# Reading an antibody interface on a RelE/ParE family toxin

The surface covered by the starting antibody was mainly one helix, with hydrophobic patches set among charged side chains. It belongs to a type II toxin-antitoxin system RelE/ParE family toxin from Gammaproteobacteria.

Target sequence: MSETERNVVWMGDSLSVLQSFPKPVRVDLGSDLRRLQIGEKPLDSKPIKTVGPGVRELRARDRNNQFRTMYVAKKGAEIVVLHCFIKKSRTTAKIDINTAKERLKAFDRH

Starting antibody Fv: VH: EVQLVESGGGLVQPDGSLRLSCAVSGYSEKDLRSINWIRQTPGKGLEWVASVLTGDIKSYNPSVKGRITISRDGSKNTFYLQMNSLRAEDTAVYYCAKGPNREIDIGMDVWGQGTLVTVSS VL: DIQLTQSPSSLSASVGDRVTITCRASKSVDILVVDLVNWYQQKPGRAPKLLIYAADDLASGVPSRFSGSGSGTDFTLTISSLQPEDFATYYCQQLYIGILTFGQGTKVEIK

Here is the predicted structure of the unmutated complex.
């Protein structure tokens, strides 16, 4: 008996931004999104409470940069990718928090 | 340089048991992300048997699940494949192979020389 | 469960020929943003050697005459100008979240 895969919903430019990341980073983040789709735990994630309830970020890095994918798992069997970005400092920039917040609100209005 | 050496192959009767070893050298235990067991029968292709990833996450080919166990020795430089209830179809050359030094294994870049397991009555 | 089918099963070619081998997956093997299909070369009595990873990236030390392409369910290994050392068996392989599947192999022989 196989489990039903969750769909991924890409908000705003999140897919195109993720596609612009270096290939090893895309493999790391994409594999964790795939784990989420089949009900497995991602290898590297943290909660991001400032964006909203249930929001988490997947994390990856290369030699030069740290990369993030903010997402939320919704009851309708969906993984909603809110925002993908390069983290410029130890704390997440307000613009990235606000982008994810606005996309979460936009999704919830459907 | 990383090297993998398999050992423990040999002739075994049906329903017998055998333990294969994969000794890893030239690498610190912290840098290994995965060890994979791949087998190859004469005249046939490659078949995945089992893997162990960082954090002792283990996966098995459904065709061998319940009969085969992958494990790691306490020194963490040797990996084992315990094979029980062996059948003729388990006759193969068994390779161990590692993925690259990344969080996600995207290919097997180092392989051992293989060890032959023969199951015959 | 994913099945990988290679075409052709064998081929004969001359040094200098362009060789194309295909690999078809029974369902998509991507992880949303990259395809996790790898290619290996194996010579008799030797362990396989990684040539291409993630559909189209050359492994370290692999000559540039080797290339990979494809997406979704259809993948191709190309040798642009076959050399004497390229006569071998080639395998495609997918990695899908802890599950590894190999194609049945393609033997490349001297004509």
């Amino acid at each position: 008996m196989s489990e039903t895969e969750r769909n991924v919903v890409w908000m705003g430019d999140s897919l195109s931004v993720l596609q612009s990341f270096p290939k090893p980073v895309r493999v790391d983040l994409g594999s964790d999104l795939r784990r989420l789709q089949i009900g497995e735990k991602p290898l590297d994630s943290k909660p991001i409470k400032t964006v909203g309830p249930g929001v988490r970020e997947l994390r990856a890095r290369d030699r030069n940069n740290q990369f993030r994918t903010m997402y939320v798992a919704k009851k309708g069997a969906e993984i909603v990718v809110l925002h993908c970005f390069i983290k410029k400092s130890r704390t997440t920039a307000k613009i990235d928090i606000n982008t994810a917040k606005e996309r979460l609100k936009a999704f919830d209005r459907h | 340089e990383v090297q993998l050496v398999e050992s423990g192959g040999g002739l075994v009767q049906p329903d017998g048991s055998l333990r294969l070893s994969c000794a890893v050298s030239g690498y610190s235990e912290k840098d290994l992300r995965s060890i994979n067991w791949i087998r190859q029968t004469p005249g046939k292709g490659l078949e995945w048997v089992a893997s162990v990833l960082t954090g002792d996450i283990k996966s098995y080919n459904p065709s061998v699940k319940g009969r085969i166990t992958i494990s790691r020795d306490g020194s963490k430089n040797t990996f084992y494949l315990q094979m029980n209830s062996l059948r003729a179809e388990d006759t193969a050359v068994y390779y161990c192979a590692k993925g690259p030094n990344r969080e996600i294994d995207i290919g097997m870049d180092v392989w051992g020389q293989g060890t032959l397991v023969t199951v015959s009555s | 469960d994913i099945q990988l089918t290679q075409s052709p099963s064998s081929l004969s070619a001359s040094v200098g020929d362009r060789v194309t081998i295909t690999c078809r997956a029974s369902k998509s093997v991507d992880i949303l943003v990259v395809d996790l299909v790898n290619w290996y070369q194996q010579k008799p009595g030797r362990a396989p050697k990684l040539l291409i990873y993630a559909a189209d990236d050359l492994a370290s030390g692999v000559p540039s005459r080797f290339s990979g392409s494809g997406s979704g369910t259809d993948f191709t290994l190309t040798i642009s100008s076959l050399q004497p050392e390229d006569f071998a068996t080639y395998y495609c392989q997918q990695l899908y979240i802890g599950i590894l599947t190999f194609g049945q192999g393609t033997k490349v022989e001297i004509k």

All structures and binding effects here were computed, and would need experiments to confirm them. Numbering is sequential along each chain. Binder residues carry the label VH or VL, and unlabelled residues belong to the target. Each mutant was built on the best design so far and compared with it.

## VH I106F

VH I106, in CDR-H3, rested against V27. Changing it to phenylalanine was predicted to be harmful. No reliable pose emerged, perhaps because a rigid ring fitted poorly where the branched aliphatic chain had been.

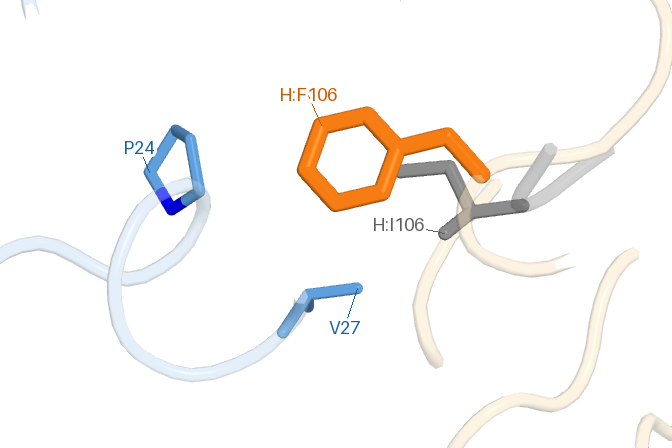
VH I106F near P24 and V27, with the old side chain gray, the new one orange and target residues blue. Each close-up shows one of several predicted models, with close polar atoms joined by dashes; the text goes by what most predictions agree on, which may be fewer bonds.

## VH I104T and VL A54E

VH I104 in CDR-H3 touched V27, D28 and S31, while VL A54 in CDR-L2 lay against K23 and formed a backbone hydrogen bond with it. Together the changes were predicted to be harmful, and the pose became uncertain. Both put polar groups at nonpolar contacts, so either could have been responsible.

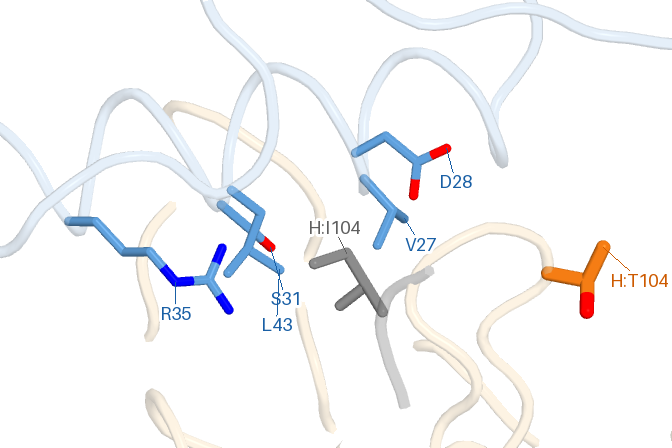
VH I104T overlaid on the earlier pose, near V27, D28 and S31.

## VL D57I and VL I97N

VL D57 in CDR-L2 formed a salt bridge with K23, and VL I97 in CDR-L3 lay along S31, R34, R35 and I38. This pair was predicted to be harmful. The mutant could not be placed with confidence, and the cause may have been the lost charge, the lost hydrophobic surface or both.

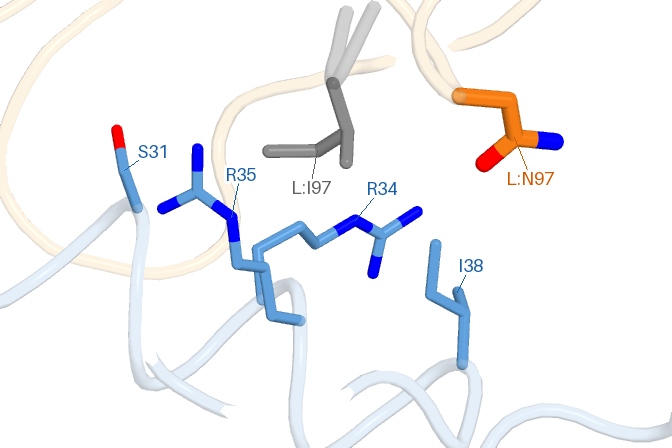
VL I97N overlaid on the earlier pose, near S31, R34, R35 and I38.

## VH I106E

Here VH I106, the neighbor of V27, became glutamate. The prediction was again harmful, with no dependable pose. Burying a charge against valine is costly, and with the phenylalanine result this suggested that both shape and hydrophobicity mattered.

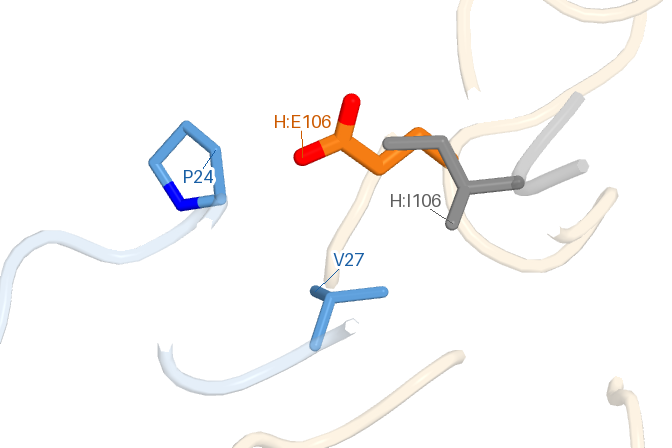
VH I106E near P24 and V27.

## VL Y53R

The framework residue VL Y53 had no lasting contact with the target. Arginine there was predicted to be harmful and left the pose unresolved. Direct contacts did not explain this.

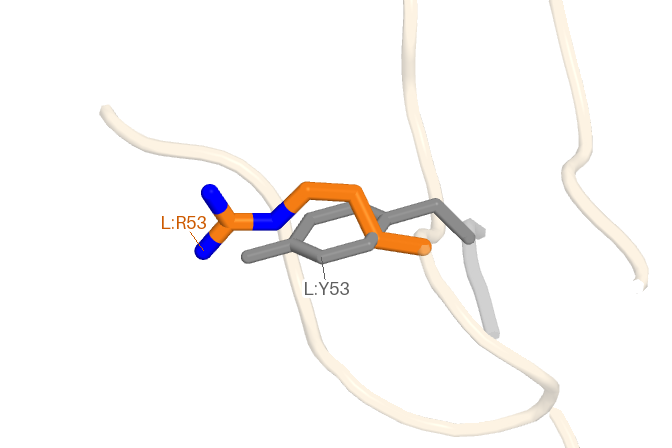
VL Y53R, with no target residue close enough to draw.

## VL I31V

VL I31, in CDR-L1, spanned V27, G30, S31 and R34. Shortening it to valine was predicted to be harmless but no gain, and the starting design stayed in place.

Valine reached only R34, and the pose shifted. VL V33 newly met Q19 and VL V34 met R26, while VH R102 let go of P24. The gains and losses may have cancelled.

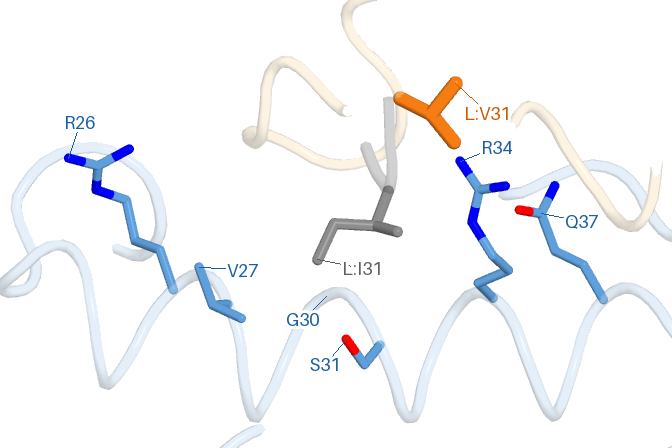
VL I31V near V27, G30, S31 and R34.

## VH T54N and VH E103S

VH T54 in CDR-H2 made no consistent contact, and VH E103 in CDR-H3 only grazed D28 and L43. The combination was predicted to be helpful, and it became the best design so far.

In a shifted pose, VH N54 lay against L43 and hydrogen-bonded to its backbone, with VH L53 and VH I57 also gathering around L43. VH S103 and the backbone of VH I104 formed hydrogen bonds to D28, while VH R102 left P24 and D28. Gripping the L43 loop and removing a negative charge near D28 were both plausible benefits, but neither change was tested alone.

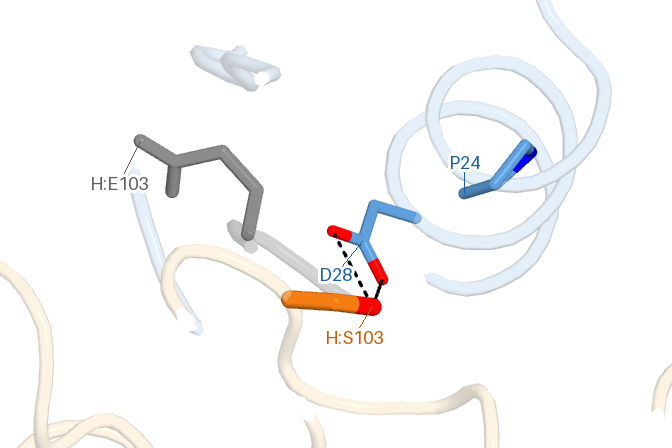
VH E103S near P24 and D28, with the old binder overlaid on the new pose.

## VL L32Y and VL A54E

VL L32 in CDR-L1 now nestled against W10, L18 and G30, and VL A54 still held K23. The two changes were predicted to be very harmful. No trustworthy pose remained. Both enlarged side chains at close contacts, so crowding was a possible cause, though it could not be assigned to either.

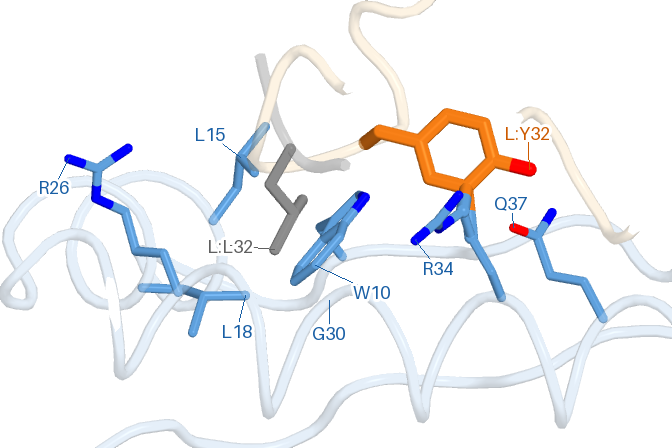
VL L32Y near W10, L18 and G30.

## VL A54Q

This mutant changed only VL A54, the small residue beside K23. Glutamine was predicted to be harmful. It still touched K23, and VL L32 gained contact with R26, but the backbone hydrogen bond to K23 disappeared. A longer side chain probably kept the loop from approaching closely, which would also fit both mutants containing VL A54E.

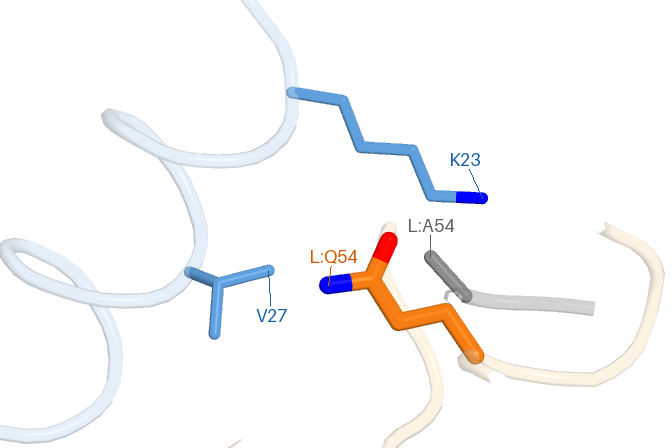
VL A54Q near K23 and V27.

## VL Y96H

VL Y96 in CDR-L3 lay against R34 and hydrogen-bonded to it. The model predicted histidine to be harmful. The smaller ring hardly reached R34, and although VL V33 gained L18, CDR-L1 lost contacts with G30 and R26. Tyrosine's length and hydroxyl seemed better suited to this arginine.

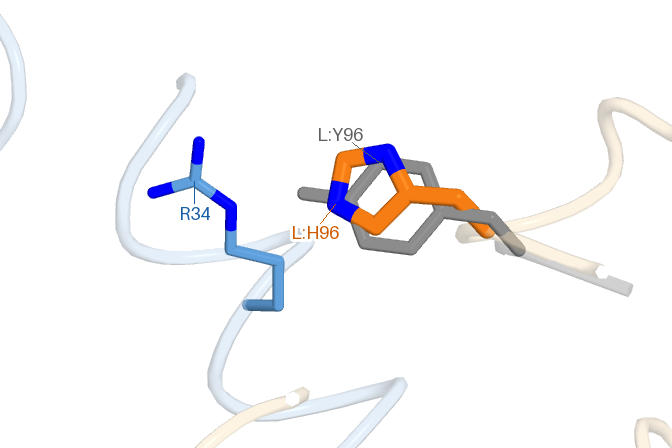
VL Y96H near R34.

## VL L36Y

VL L36, in CDR-L1, made a hydrophobic contact with V27. Tyrosine in its place was predicted to be strongly harmful.

The new ring touched V27 and R34 and formed hydrogen bonds to the backbone of V27 and to S31. However, the pose moved, VH I104 lost its backbone bond to D28, and VL L32 left G30. The added bulk apparently disturbed more than its new bonds repaid.

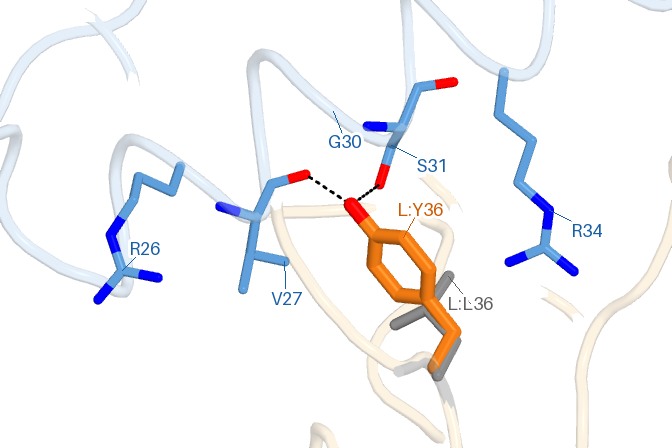
VL L36Y near V27, S31 and R34, with the old binder overlaid on the new pose.

## VH K58L

VH K58, in CDR-H2, had no regular partner on the target. Leucine was predicted to be helpful and was carried forward with the two earlier VH changes. It made no regular contact either, so the contacts left the gain unexplained. An effect on loop shape or overall charge was possible.

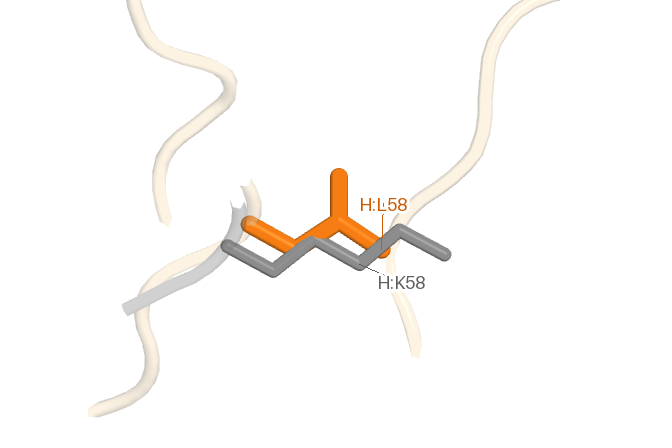
VH K58L, with no target residue close enough to draw.

## VH D56R

Nearby, VH D56 also stood clear of the target. Reversing its charge was predicted to be very harmful.

The arginine found no steady partner, but VH R33 exchanged its salt bridge with D44 for one with D28, and VH R102 lost R61. New hydrogen bonds from VH S103 to D28 and VH D105 to S31 did not compensate. The charge reversal may have acted indirectly, by redirecting other side chains.

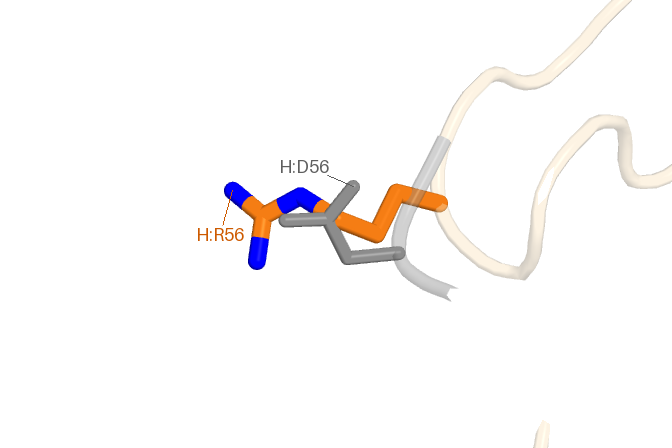
VH D56R, with no target residue close enough to draw.

## VH D105S

VH D105 in CDR-H3 touched S31, formed a salt bridge with R35 and bonded through its backbone to D28, whose like charge lay close by. A serine here was predicted to be harmful.

Serine kept the backbone bond, added a side-chain hydrogen bond to D28 and touched V27, but it lost S31 and R35. The salt bridge was probably worth more than relief from the repulsion.

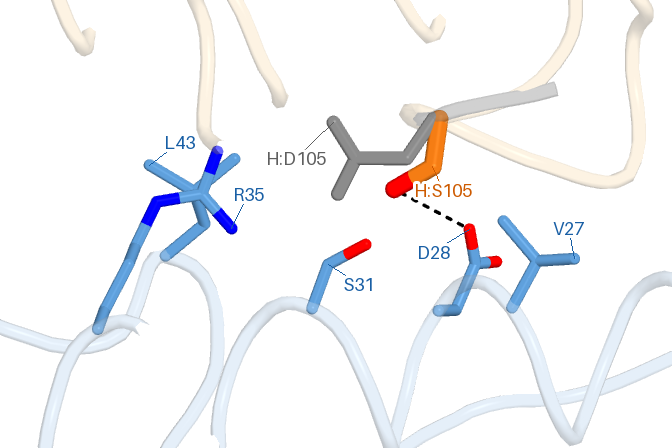
VH D105S near V27, D28, S31 and R35.

## VH S103K

In the best design so far, VH S103 only brushed P24 and D28. Lysine was predicted to be highly harmful.

It touched D28, formed a salt bridge with D44 and hydrogen-bonded to the backbone of R59. Meanwhile VH R33 lost D44, VH L53 lost L43 and VH R102 lost R61. The lysine seemed to compete for an acid that already had a partner, unsettling the surrounding contacts.

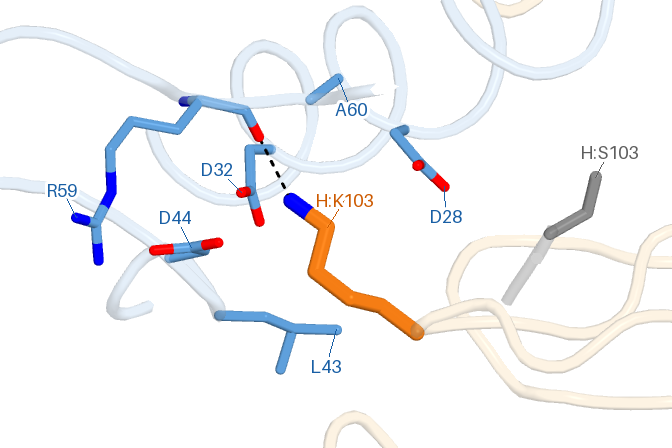
VH S103K near D28, D44 and R59, with the old binder overlaid on the new pose.

## VH I35W and VH D105S

VH I35 in CDR-H1 made no persistent target contact, whereas VH D105 engaged D28, S31 and R35. This mutant was predicted to be very harmful, more so than VH D105S alone.

Serine again bonded to D28 and gave up R35, and tryptophan stayed away from the target. The extra penalty therefore pointed to VH I35W, whose large ring may have strained the antibody's own packing.

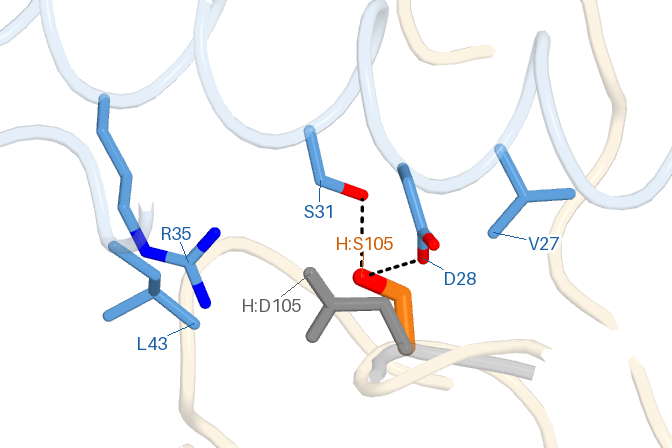
VH D105S in the double mutant, near V27, D28, S31 and R35.

## VH I57T

VH I57, in CDR-H2, leaned on L43. Threonine was predicted to be helpful, and the change was kept. It preserved the L43 contact, so the contacts alone did not explain the gain. A smaller, more polar branched residue may have suited a partly exposed site.

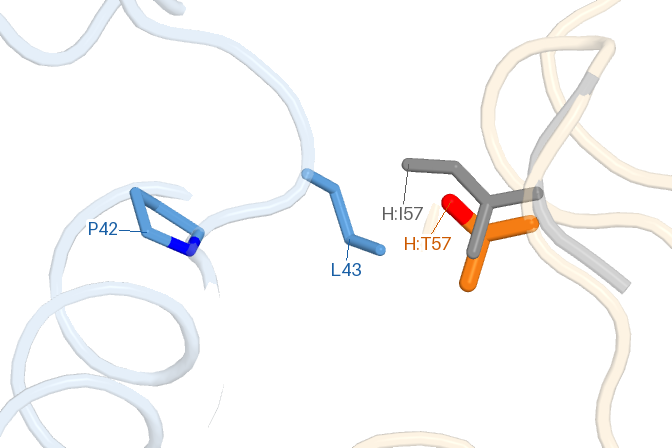
VH I57T near P42 and L43.

## The resulting design

The best design overall carried VH T54N, VH I57T, VH K58L and VH E103S, with VL unchanged. It was predicted to be far better than the start, and its interface was modelled with confidence.

Final sequences: VH: EVQLVESGGGLVQPDGSLRLSCAVSGYSEKDLRSINWIRQTPGKGLEWVASVLNGDTLSYNPSVKGRITISRDGSKNTFYLQMNSLRAEDTAVYYCAKGPNRSIDIGMDVWGQGTLVTVSS VL: DIQLTQSPSSLSASVGDRVTITCRASKSVDILVVDLVNWYQQKPGRAPKLLIYAADDLASGVPSRFSGSGSGTDFTLTISSLQPEDFATYYCQQLYIGILTFGQGTKVEIK

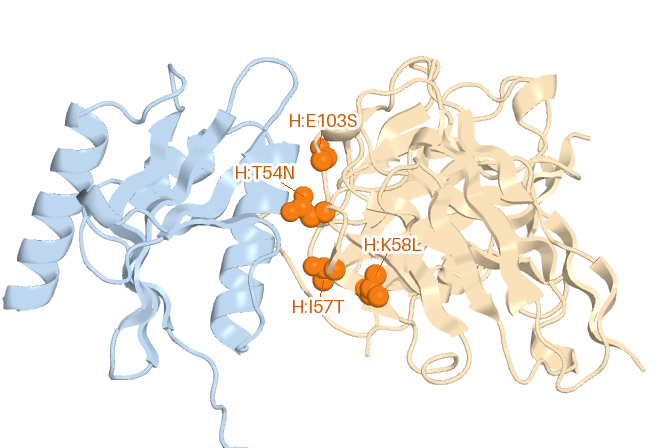
The whole final complex, with the target pale blue, the binder pale orange and the changed side chains as orange spheres.

## What this target wants from a binder

Along the helix, the predictions favored aliphatic side chains around V27, supplied by VH I106, VL I31, VL V34 and VL L36, with VL L32 reaching W10 and L18. K23 was held by the acidic VL D56 and VL D57 and the small VL A54. R34 suited the tyrosine VL Y96, with VL I97 alongside, and R35 suited the acid VH D105. D28 was met by backbone hydrogen bonds from VH I104 and VH D105.

Beyond the helix, the favored design surrounded L43 with VH L53, VH N54, VH T57 and VH I104, combining nonpolar contact with a hydrogen bond to the target backbone. It paired VH R33 with D44 and rested VH R102 against R61 and D62.

The predictions argued against aromatic bulk or charge beside V27, a longer residue at VL A54, loss of the R35 salt bridge, and new positive charges that drew VH R33 away from D44. Extra contacts were a poor bargain when they displaced this network.